# Minibinder design against a Sphingomonadaceae DUF3237 domain-containing protein

Target sequence: MTELSIALDREPQFIAKIGFAPAFEVRLEFEPVRIEQTPHGERRMRKIVGGAISGKIEGAVYPSGGGDYSLKRTDGVTDLNTHIVLRDKKGEWLYIRNIGYARLDGYQRVTSCMDVDVRSDHNWVLGLFFVGVIEEPNDASALIRFFEVL

Starting binder sequence: SSSSDLAELERLLARLLALKADPGATDEDAERIKSEIREAIREIRRRRDDDDDDDDAAALEEIDYQFWLNANDLRNALDQ

This is the structural model for those sequences.
Amino acid sequence: MTELSIALDREPQFIAKIGFAPAFEVRLEFEPVRIEQTPHGERRMRKIVGGAISGKIEGAVYPSGGGDYSLKRTDGVTDLNTHIVLRDKKGEWLYIRNIGYARLDGYQRVTSCMDVDVRSDHNWVLGLFFVGVIEEPNDASALIRFFEVL
Amino acid sequence: SSSSDLAELERLLARLLALKADPGATDEDAERIKSEIREAIREIRRRRDDDDDDDDAAALEEIDYQFWLNANDLRNALDQ
């Protein structure tokens, strides 16, 4: 206990009461990645062709309109930029824009902008900040678990 | 043609719906039908020319979405 406390002795100033609650997860499926070497880094582009959302929202990823447009920087960090179009089982639309980072050690985290119609059953997302944890089991798919910031 | 493409997708949807109704369906069955749907849609889109009207494109897109929705329903049911 004490030794762990010492290893973590950098206390954050003004400790914030921040919590996280699981909201939903999204499975994405992609076309093969297109890679271009640009003056700004390695541009990596993947169209989203489908998937699922489950949890507090249930439905499917819409097979067009979305994509992943990331940039691998010269320091090896990838700037993530993902647009996800979804519909729930009743046909209500959800848009998710993810911005974040992926590192070579497997760390992949995003923050998210969520949009629905103001009259949607899911309008509770409009007043919340979200974070996401990403796993990519292969180059054709990703699993993103989304958490409400409390 | 749009008519032929829609008929093929309707057959795939019927197969997916039959699988959803099958109490013996497995995770492997679900992944197989999703793979078949993805390949069929990819081939249809490869064959389409840019003269197809926007209504036909929208209909294909909606059917593509319905396959995903029903495949995800099947996956969720199997997770029960």

All structures and binding effects described here come from computation, and none has been measured.

## Helix 3 and the target's Ala60–Ser64 stretch

The first variant is Glu61Asp, in the binder's third helix, where the glutamate lies against target Tyr62 and hydrogen-bonds to it and to Ser64. The likely effect is that binding gets stronger. Aspartate gives up the bond to Tyr62 but still touches that residue, keeps the bond to Ser64 and adds contact with Pro63. The shorter acid probably fits this target loop more closely, and the variant becomes the parent sequence.

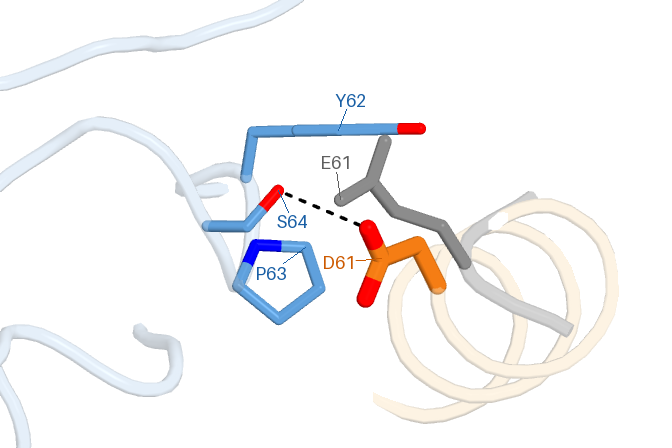
Glu61Asp beside target Tyr62, Pro63 and Ser64, with the old side chain in gray, the new one in orange and target residues in blue. Here and below, any dashes link polar atoms that lie close in one sampled model; the text goes by what most predictions agree on, which may be fewer bonds.

Next comes Arg38Lys/Tyr65Val/Asn72Lys/Asp73Trp. Binder Arg38, in helix 2, grazes target Glu29, while Tyr65 rests on Ala60, Tyr62 and Arg87 and hydrogen-bonds to the Asp88 backbone. Binder Asn72 meets target Ala52, and Asp73 forms a salt bridge with Lys89. In the prediction, this variant seems to bind far less strongly than the parent sequence. It has no reliable placement. Losing the ring and the salt bridge could both matter, but the four effects cannot be separated.

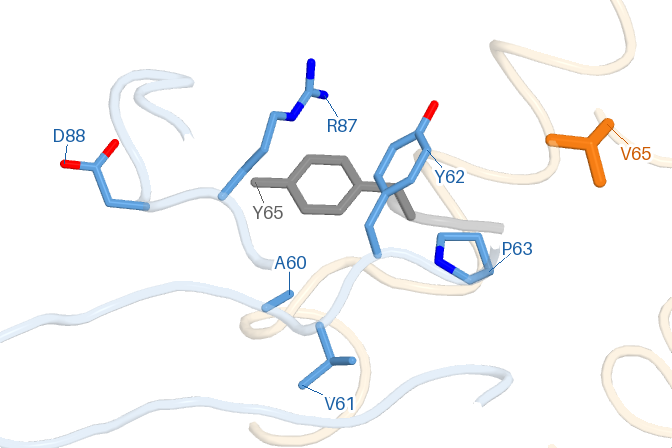
Tyr65Val, overlaid on the earlier pose, with target Ala60, Tyr62, Arg87 and Asp88.

In Arg45Lys/Leu69Ala/Arg75Leu/Asn76Ile, the replaced Leu69 covers target Gly59, Ala60 and Lys89, and Arg75 sits against the like-charged Arg27. Binder Arg45 and Asn76 only brush target Pro63 and Glu58, respectively. I'd call this set a heavy loser for predicted binding. Its position on the target is uncertain. Alanine may be too small to cover the leucine's patch, though no variant tests that alone.

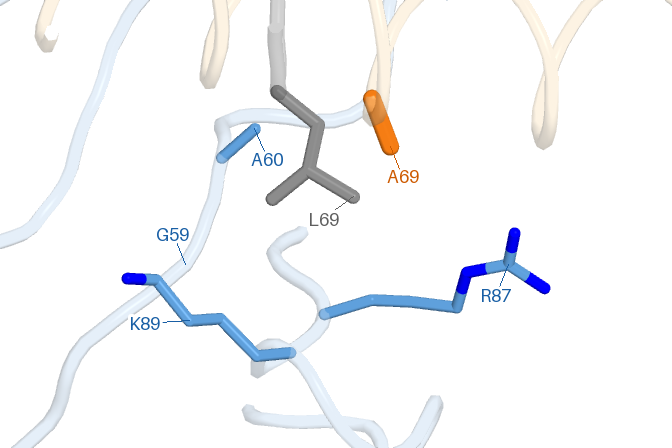
Leu69Ala, overlaid on the earlier pose, with target Gly59, Ala60, Arg87 and Lys89.

Tyr65Met exchanges the ring lying on target Ala60, Tyr62 and Arg87, along with its bond to the Asp88 backbone, for a flexible sulfur-containing chain. Predicted binding is diminished. No dependable pose emerges, which suggests that a hydrophobic side chain is not enough and that a flat, rigid shape matters.

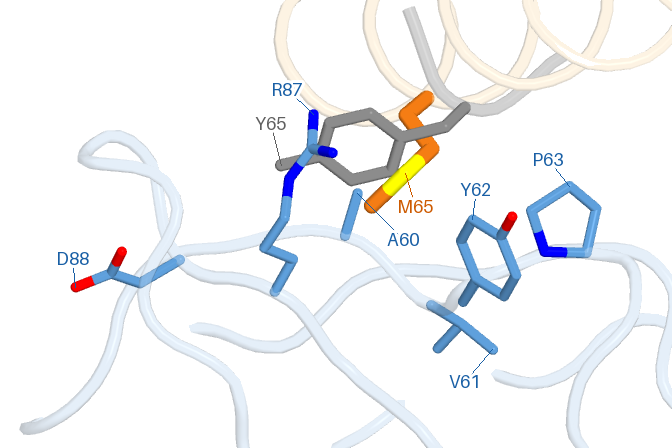
Tyr65Met among target Ala60, Tyr62, Arg87 and Asp88.

Tyr65Phe keeps the ring at that site and removes only the hydroxyl that reaches target Asp88. Here, computed binding improves. Phenylalanine retains the contacts with Ala60, Tyr62 and Arg87 without the hydrogen bond. The ring apparently does the useful work, and the hydroxyl may not repay the cost of shedding its water. This variant is the new parent sequence.

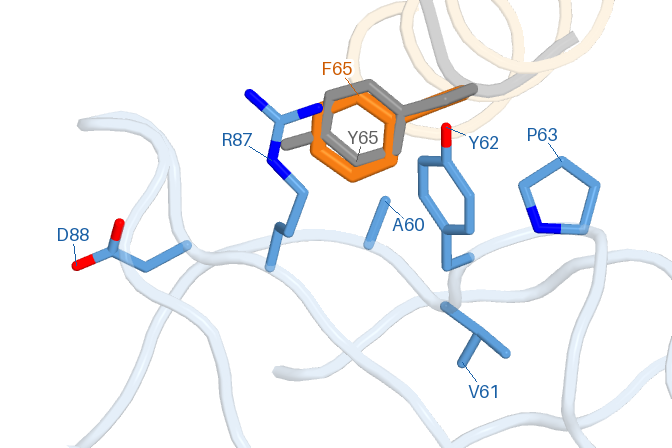
Tyr65Phe among target Ala60, Tyr62, Arg87 and Asp88.

## The rim, a binder loop and the target's glycine pair

Arg75Gln removes the binder's positive charge next to target Arg27. With it in place, predicted binding is about the same as for the parent sequence. Glutamine makes no lasting contact, so any relief from repulsion is perhaps small or offset by the lost packing. The parent sequence keeps Arg75.

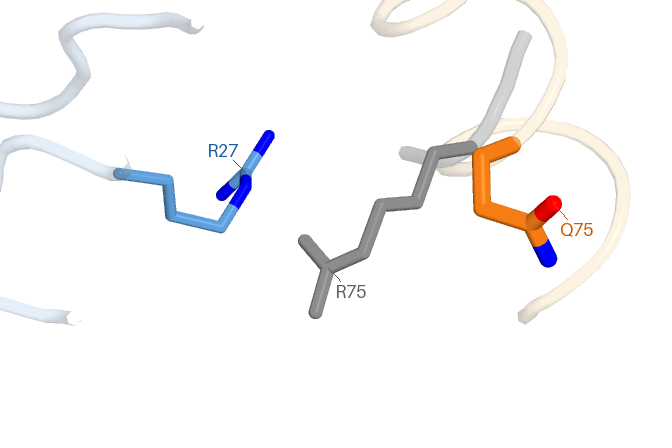
Arg75Gln near target Arg27.

Asp51Ala changes a binder loop residue that has no persistent contact with the target. The likely effect is that binding gets weaker. Alanine makes no contact either, but binder Leu69 loses touch with target Ala60. An indirect shift of helix 3 is possible, though the contacts do not establish a cause.

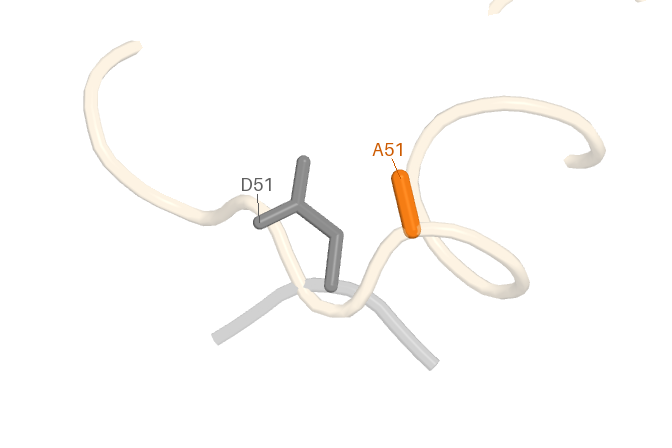
Asp51Ala, with no target residue close enough to be drawn.

Trp68Tyr alters the helix 3 residue that lies across target Glu29, Gly50 and Gly51 and hydrogen-bonds to the Val49 backbone. This variant seems, by prediction, to bind far less strongly than the parent sequence, and it cannot be placed with confidence. Glycines leave a strand's backbone exposed, and tryptophan's broad ring probably covers it better than tyrosine while also supplying a well-placed NH donor.

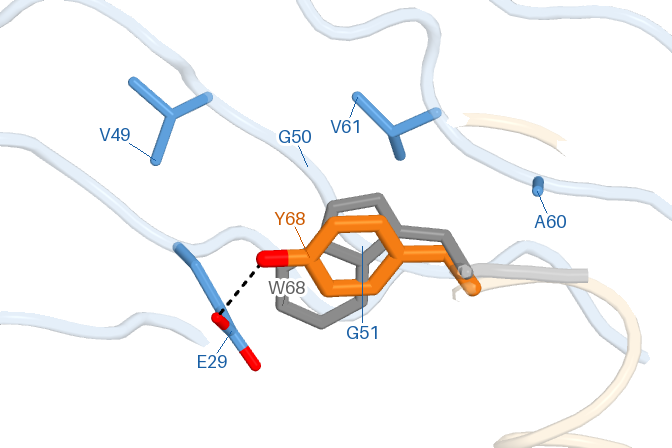
Trp68Tyr beside target Glu29, Val49, Gly50 and Gly51.

Asp61Trp puts a large ring where the binder's aspartate touches target Tyr62 and hydrogen-bonds to Ser64. I'd call it a major loser for modelled binding. No trustworthy arrangement is found. Given the earlier preference for aspartate over glutamate, the site probably suits a compact hydrogen-bond acceptor.

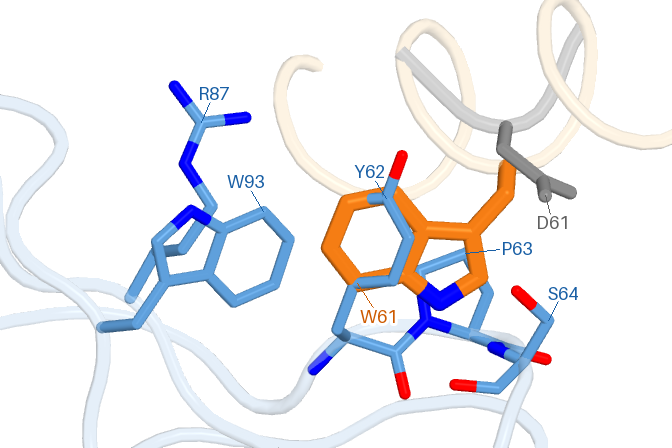
Asp61Trp, overlaid on the earlier pose, with target Tyr62, Pro63, Ser64, Arg87 and Trp93.

Ala58Tyr enlarges a helix 3 residue that makes only glancing contact with target Tyr62. Predicted binding is greatly diminished. The binder adopts a different pose, with the new tyrosine against target Pro22, so the original arrangement may lack room for the ring.

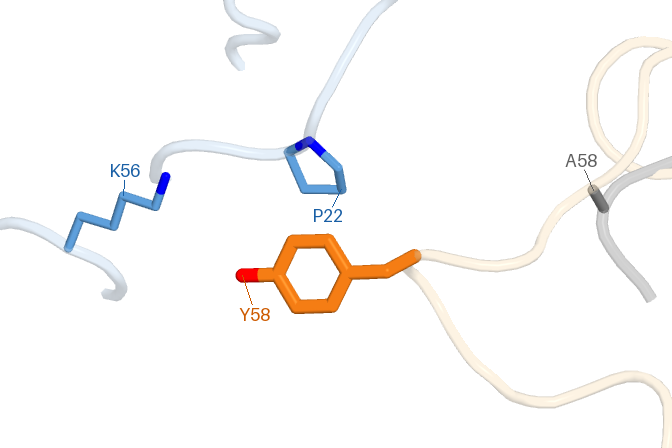
Ala58Tyr with target Pro22 and Lys56, the old binder overlaid on the new pose.

## Helices 2 and 3 around target Val49 and Pro63

Asp64Ile/Phe65Asn/Leu69Phe/Arg75Glu changes four helix 3 residues. Asp64 touches target Pro63, Phe65 rests on Ala60, Tyr62 and Arg87, Leu69 covers Gly59, Ala60 and Lys89, and Arg75 neighbors Arg27. Computed binding suffers badly, and the complex has no well-defined geometry. Losing the ring at 65 is a plausible contributor. Whether Glu75 could usefully pair with target Arg27 remains unknown.

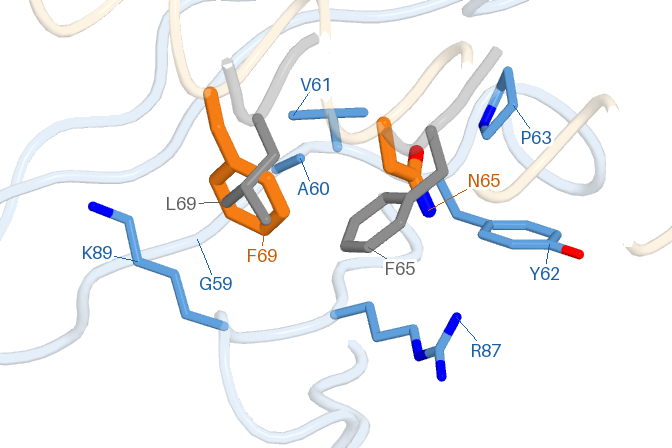
Leu69Phe and Phe65Asn with target Gly59, Ala60, Tyr62, Arg87 and Lys89.

Arg38Ile/Ala58Leu/Trp68Leu/Asn72Ala replaces the binder's salt-bridge partner for target Glu29, the alanine near Tyr62, the ring over Gly50 and Gly51, and the asparagine on Ala52. With these in place, predicted binding is much weaker than for the parent sequence. No convincing pose remains. Aliphatic side chains cannot supply the old polar bonds, and leucine covers less than tryptophan, but no single replacement can be blamed.

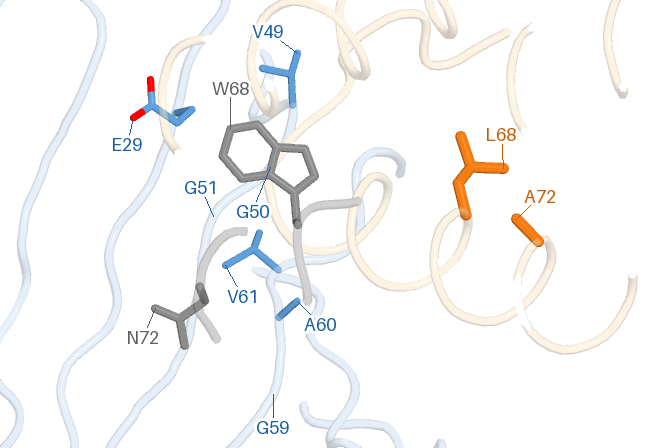
Trp68Leu and Asn72Ala, overlaid on the earlier pose, with target Glu29, Val49, Gly50, Gly51 and Gly59.

Asp64Glu lengthens the binder's acid on target Pro63 by one methylene. The likely effect is that binding gets much weaker. Glutamate still touches Pro63, so the contacts do not explain the drop. One possibility is that the longer chain carries its charge into a tight, mostly nonpolar space.

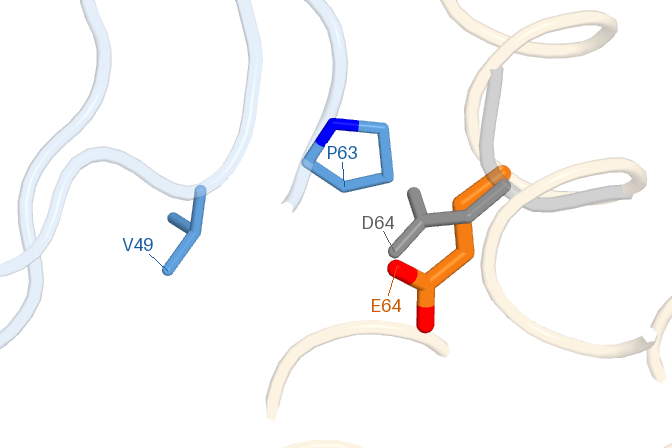
Asp64Glu beside target Val49 and Pro63.

In Arg45Ile/Asp61Val/Trp68Phe/Arg75Gln, the outgoing Arg45 skims target Pro63, Asp61 touches Tyr62 and bonds to Ser64, Trp68 spans the glycine pair and bonds to Val49, and Arg75 meets Arg27. The variant seems to bind far less strongly than the parent sequence in the model, which leaves its placement unresolved. Arg75Gln is neutral alone, so suspicion falls on the others, particularly as neither Val61 nor Phe68 can make its predecessor's hydrogen bond.

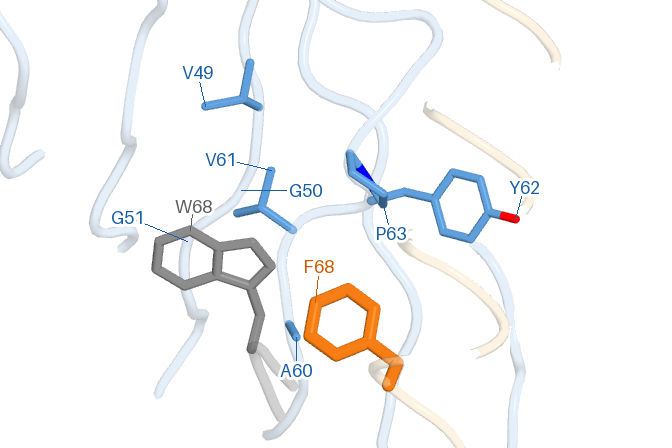
Trp68Phe, overlaid on the earlier pose, with target Val49, Gly50, Gly51 and Ala60.

Ser2Ala/Arg42Val/Asp64Thr/Arg75Gln changes two binder residues without stable target contacts, Ser2 in helix 1 and Arg42 in helix 2, along with Asp64 on target Pro63 and Arg75 beside Arg27. I'd call this set a big winner for predicted binding, and it becomes the parent sequence.

Binder Val42 now meets target Glu31 and Thr64 stays on Pro63, while Ala2 and Gln75 hold no contacts. Helix 2 also engages more fully, with binder Arg38 reaching target Val49 and Ala140 and binder Ile41 reaching Val49. Compact, uncharged residues at 42 and 64 may let that helix settle closer, although neither replacement is tested alone.

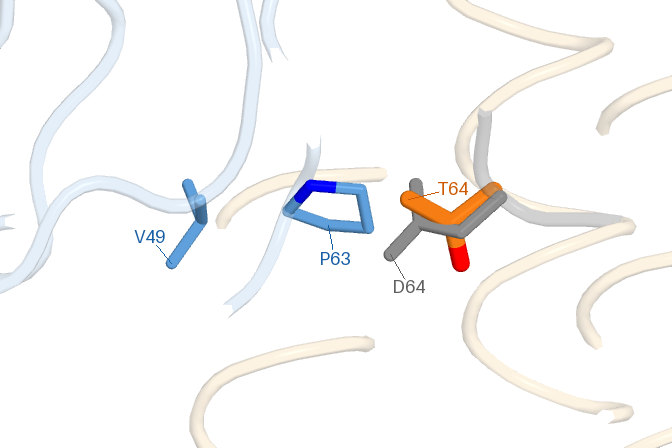
Asp64Thr beside target Val49 and Pro63.

## Binder positions 61 to 69 and their neighbors

Phe65Asp/Trp68Asn/Leu69Tyr/Asp79Glu replaces the rings on target Ala60, Tyr62 and Arg87 and on the glycine pair, plus the leucine over Gly59, Ala60 and Lys89. Binder Asp79 has no regular partner. Modelled binding is sharply diminished, with no credible pose. Small polar residues probably cannot cover what the two rings do, though the individual effects are unresolved.

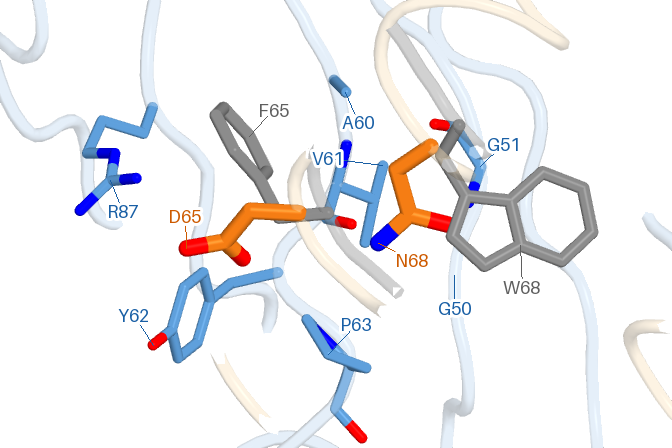
Trp68Asn and Phe65Asp, overlaid on the earlier pose, with target Gly50, Gly51, Ala60, Tyr62 and Arg87.

Trp68Tyr is now made in the current parent sequence, where tryptophan still covers target Glu29, Gly50 and Gly51 and bonds to the Val49 backbone. Predicted binding suffers, though less severely than before. Tyrosine touches the same three residues but hydrogen-bonds to Glu29 instead of Val49. Binder Arg38 loses target Val49 and Ala140, and Ile41 loses Val49, suggesting that tryptophan also helps seat helix 2.

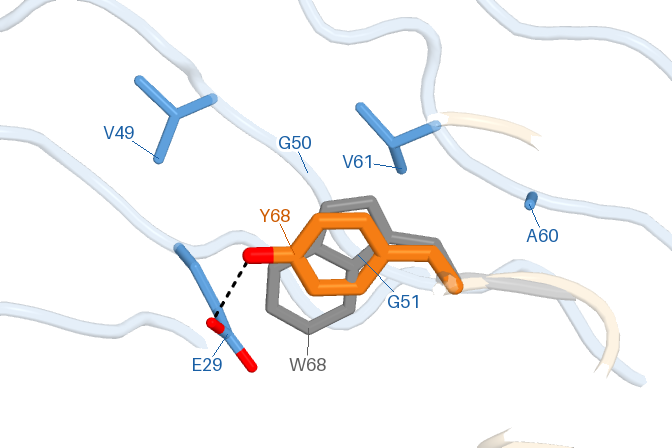
Trp68Tyr beside target Glu29, Val49, Gly50 and Gly51.

Ile37Met/Val42Arg/Asp61Glu/Phe65Tyr restores three starting residues and changes binder Ile37, which has no sustained target contact. Val42 touches target Glu31, Asp61 meets Tyr62, Pro63 and Ser64, and Phe65 lies on Ala60, Tyr62 and Arg87. With these replacements, predicted binding is weaker than for the parent sequence.

Met37 stays clear of the target, Arg42 still touches Glu31, and Glu61 keeps only Tyr62. Tyr65 leaves target Tyr62, adds Gly59, Asp88 and Lys89, and bonds to the Lys89 backbone. Elsewhere, binder Glu31, Lys34 and Ile41 gain contacts with target Asn138, Glu29 and Pro63, respectively. However, binder Glu62 loses its hydrogen bond to target Tyr62, and Asn72 loses those to Ile53 and Ser54. The new contacts apparently do not compensate for a shifted helix 3, consistent with the single replacements at 61 and 65.

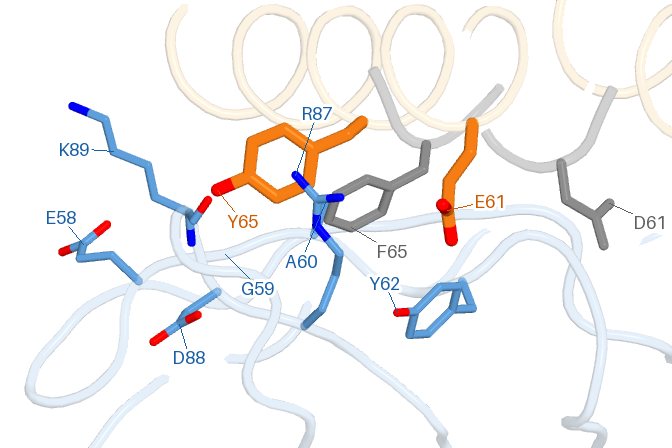
Phe65Tyr and Asp61Glu with target Gly59, Ala60, Tyr62, Arg87, Asp88 and Lys89.

Arg45Glu/Asp61Ser/Phe65Asn/Leu69Phe reverses the charge of the binder arginine that bonds to the target's Pro63 backbone. It also replaces the aspartate bonded to Ser64, the ring on Ala60, Tyr62 and Arg87, and the leucine over Gly59, Ala60 and Lys89. The likely effect is that binding gets far weaker. The binder finds no settled position. Glutamate cannot donate arginine's hydrogen bond and the ring at 65 is gone, either of which could contribute.

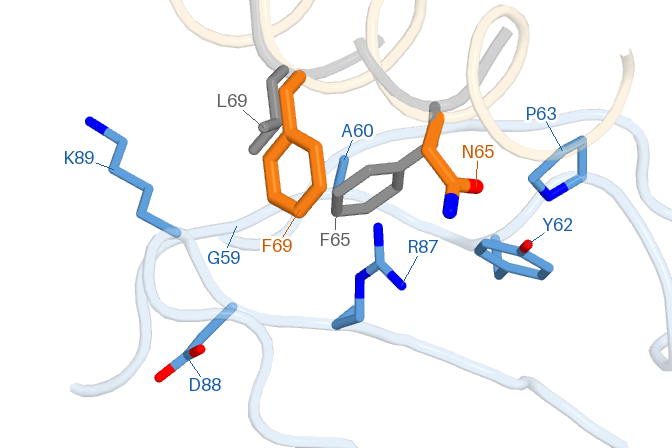
Phe65Asn and Leu69Phe, overlaid on the earlier pose, with target Gly59, Ala60, Tyr62, Arg87 and Lys89.

## What the target wants from a binder

The best design carries Ser2Ala/Arg42Val/Glu61Asp/Asp64Thr/Tyr65Phe/Arg75Gln. It is predicted to bind far better than the start, through a confidently modelled interface.

Final binder sequence: SASSDLAELERLLARLLALKADPGATDEDAERIKSEIREAIVEIRRRRDDDDDDDDAAALDEITFQFWLNANDLQNALDQ

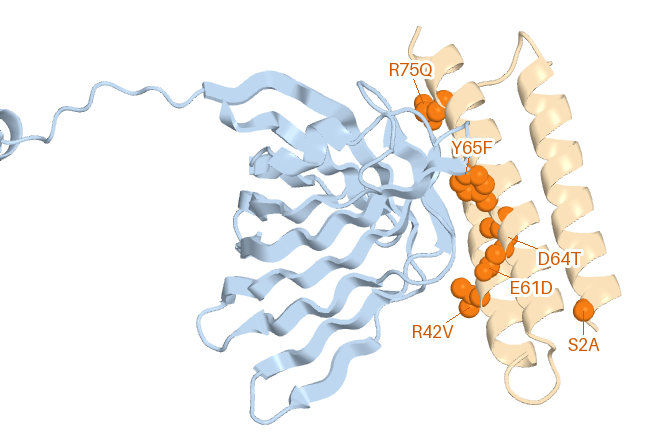
The final complex, with the target in pale blue, the binder in pale orange and the side chains that differ from the start as orange spheres.

The predictions favor two aromatic anchors on helix 3. Trp68 covers target Gly50 and Gly51 and bonds to the Val49 backbone, and Phe65 lies on Ala60, Tyr62 and Arg87. Beside the target's Tyr62–Ser64 loop they favor short side chains: aspartate at binder position 61, alanine at 58 and, with less direct support, threonine at 64.

The surrounding contacts look worth keeping, though they are changed only in combinations or not at all. Binder Leu69 covers target Gly59, Ala60 and Lys89, Asn72 hydrogen-bonds to Ile53, Ser54 and Gly59, and Glu62 and Asp73 pair with Arg87 and Lys89. On helix 2, Arg38 pairs with target Glu29, Ile41 and Val42 lie against Val49 and Glu31, and Arg45 bonds to the Pro63 backbone.

Binder position 75 accepts arginine or glutamine, whereas loop residue Asp51 is best retained despite its distance from the target. The predictions argue against a smaller ring at 68, a hydroxyl or a nonaromatic side chain at 65, bulky rings at 58 or 61, and lengthening the acid at 61 or 64.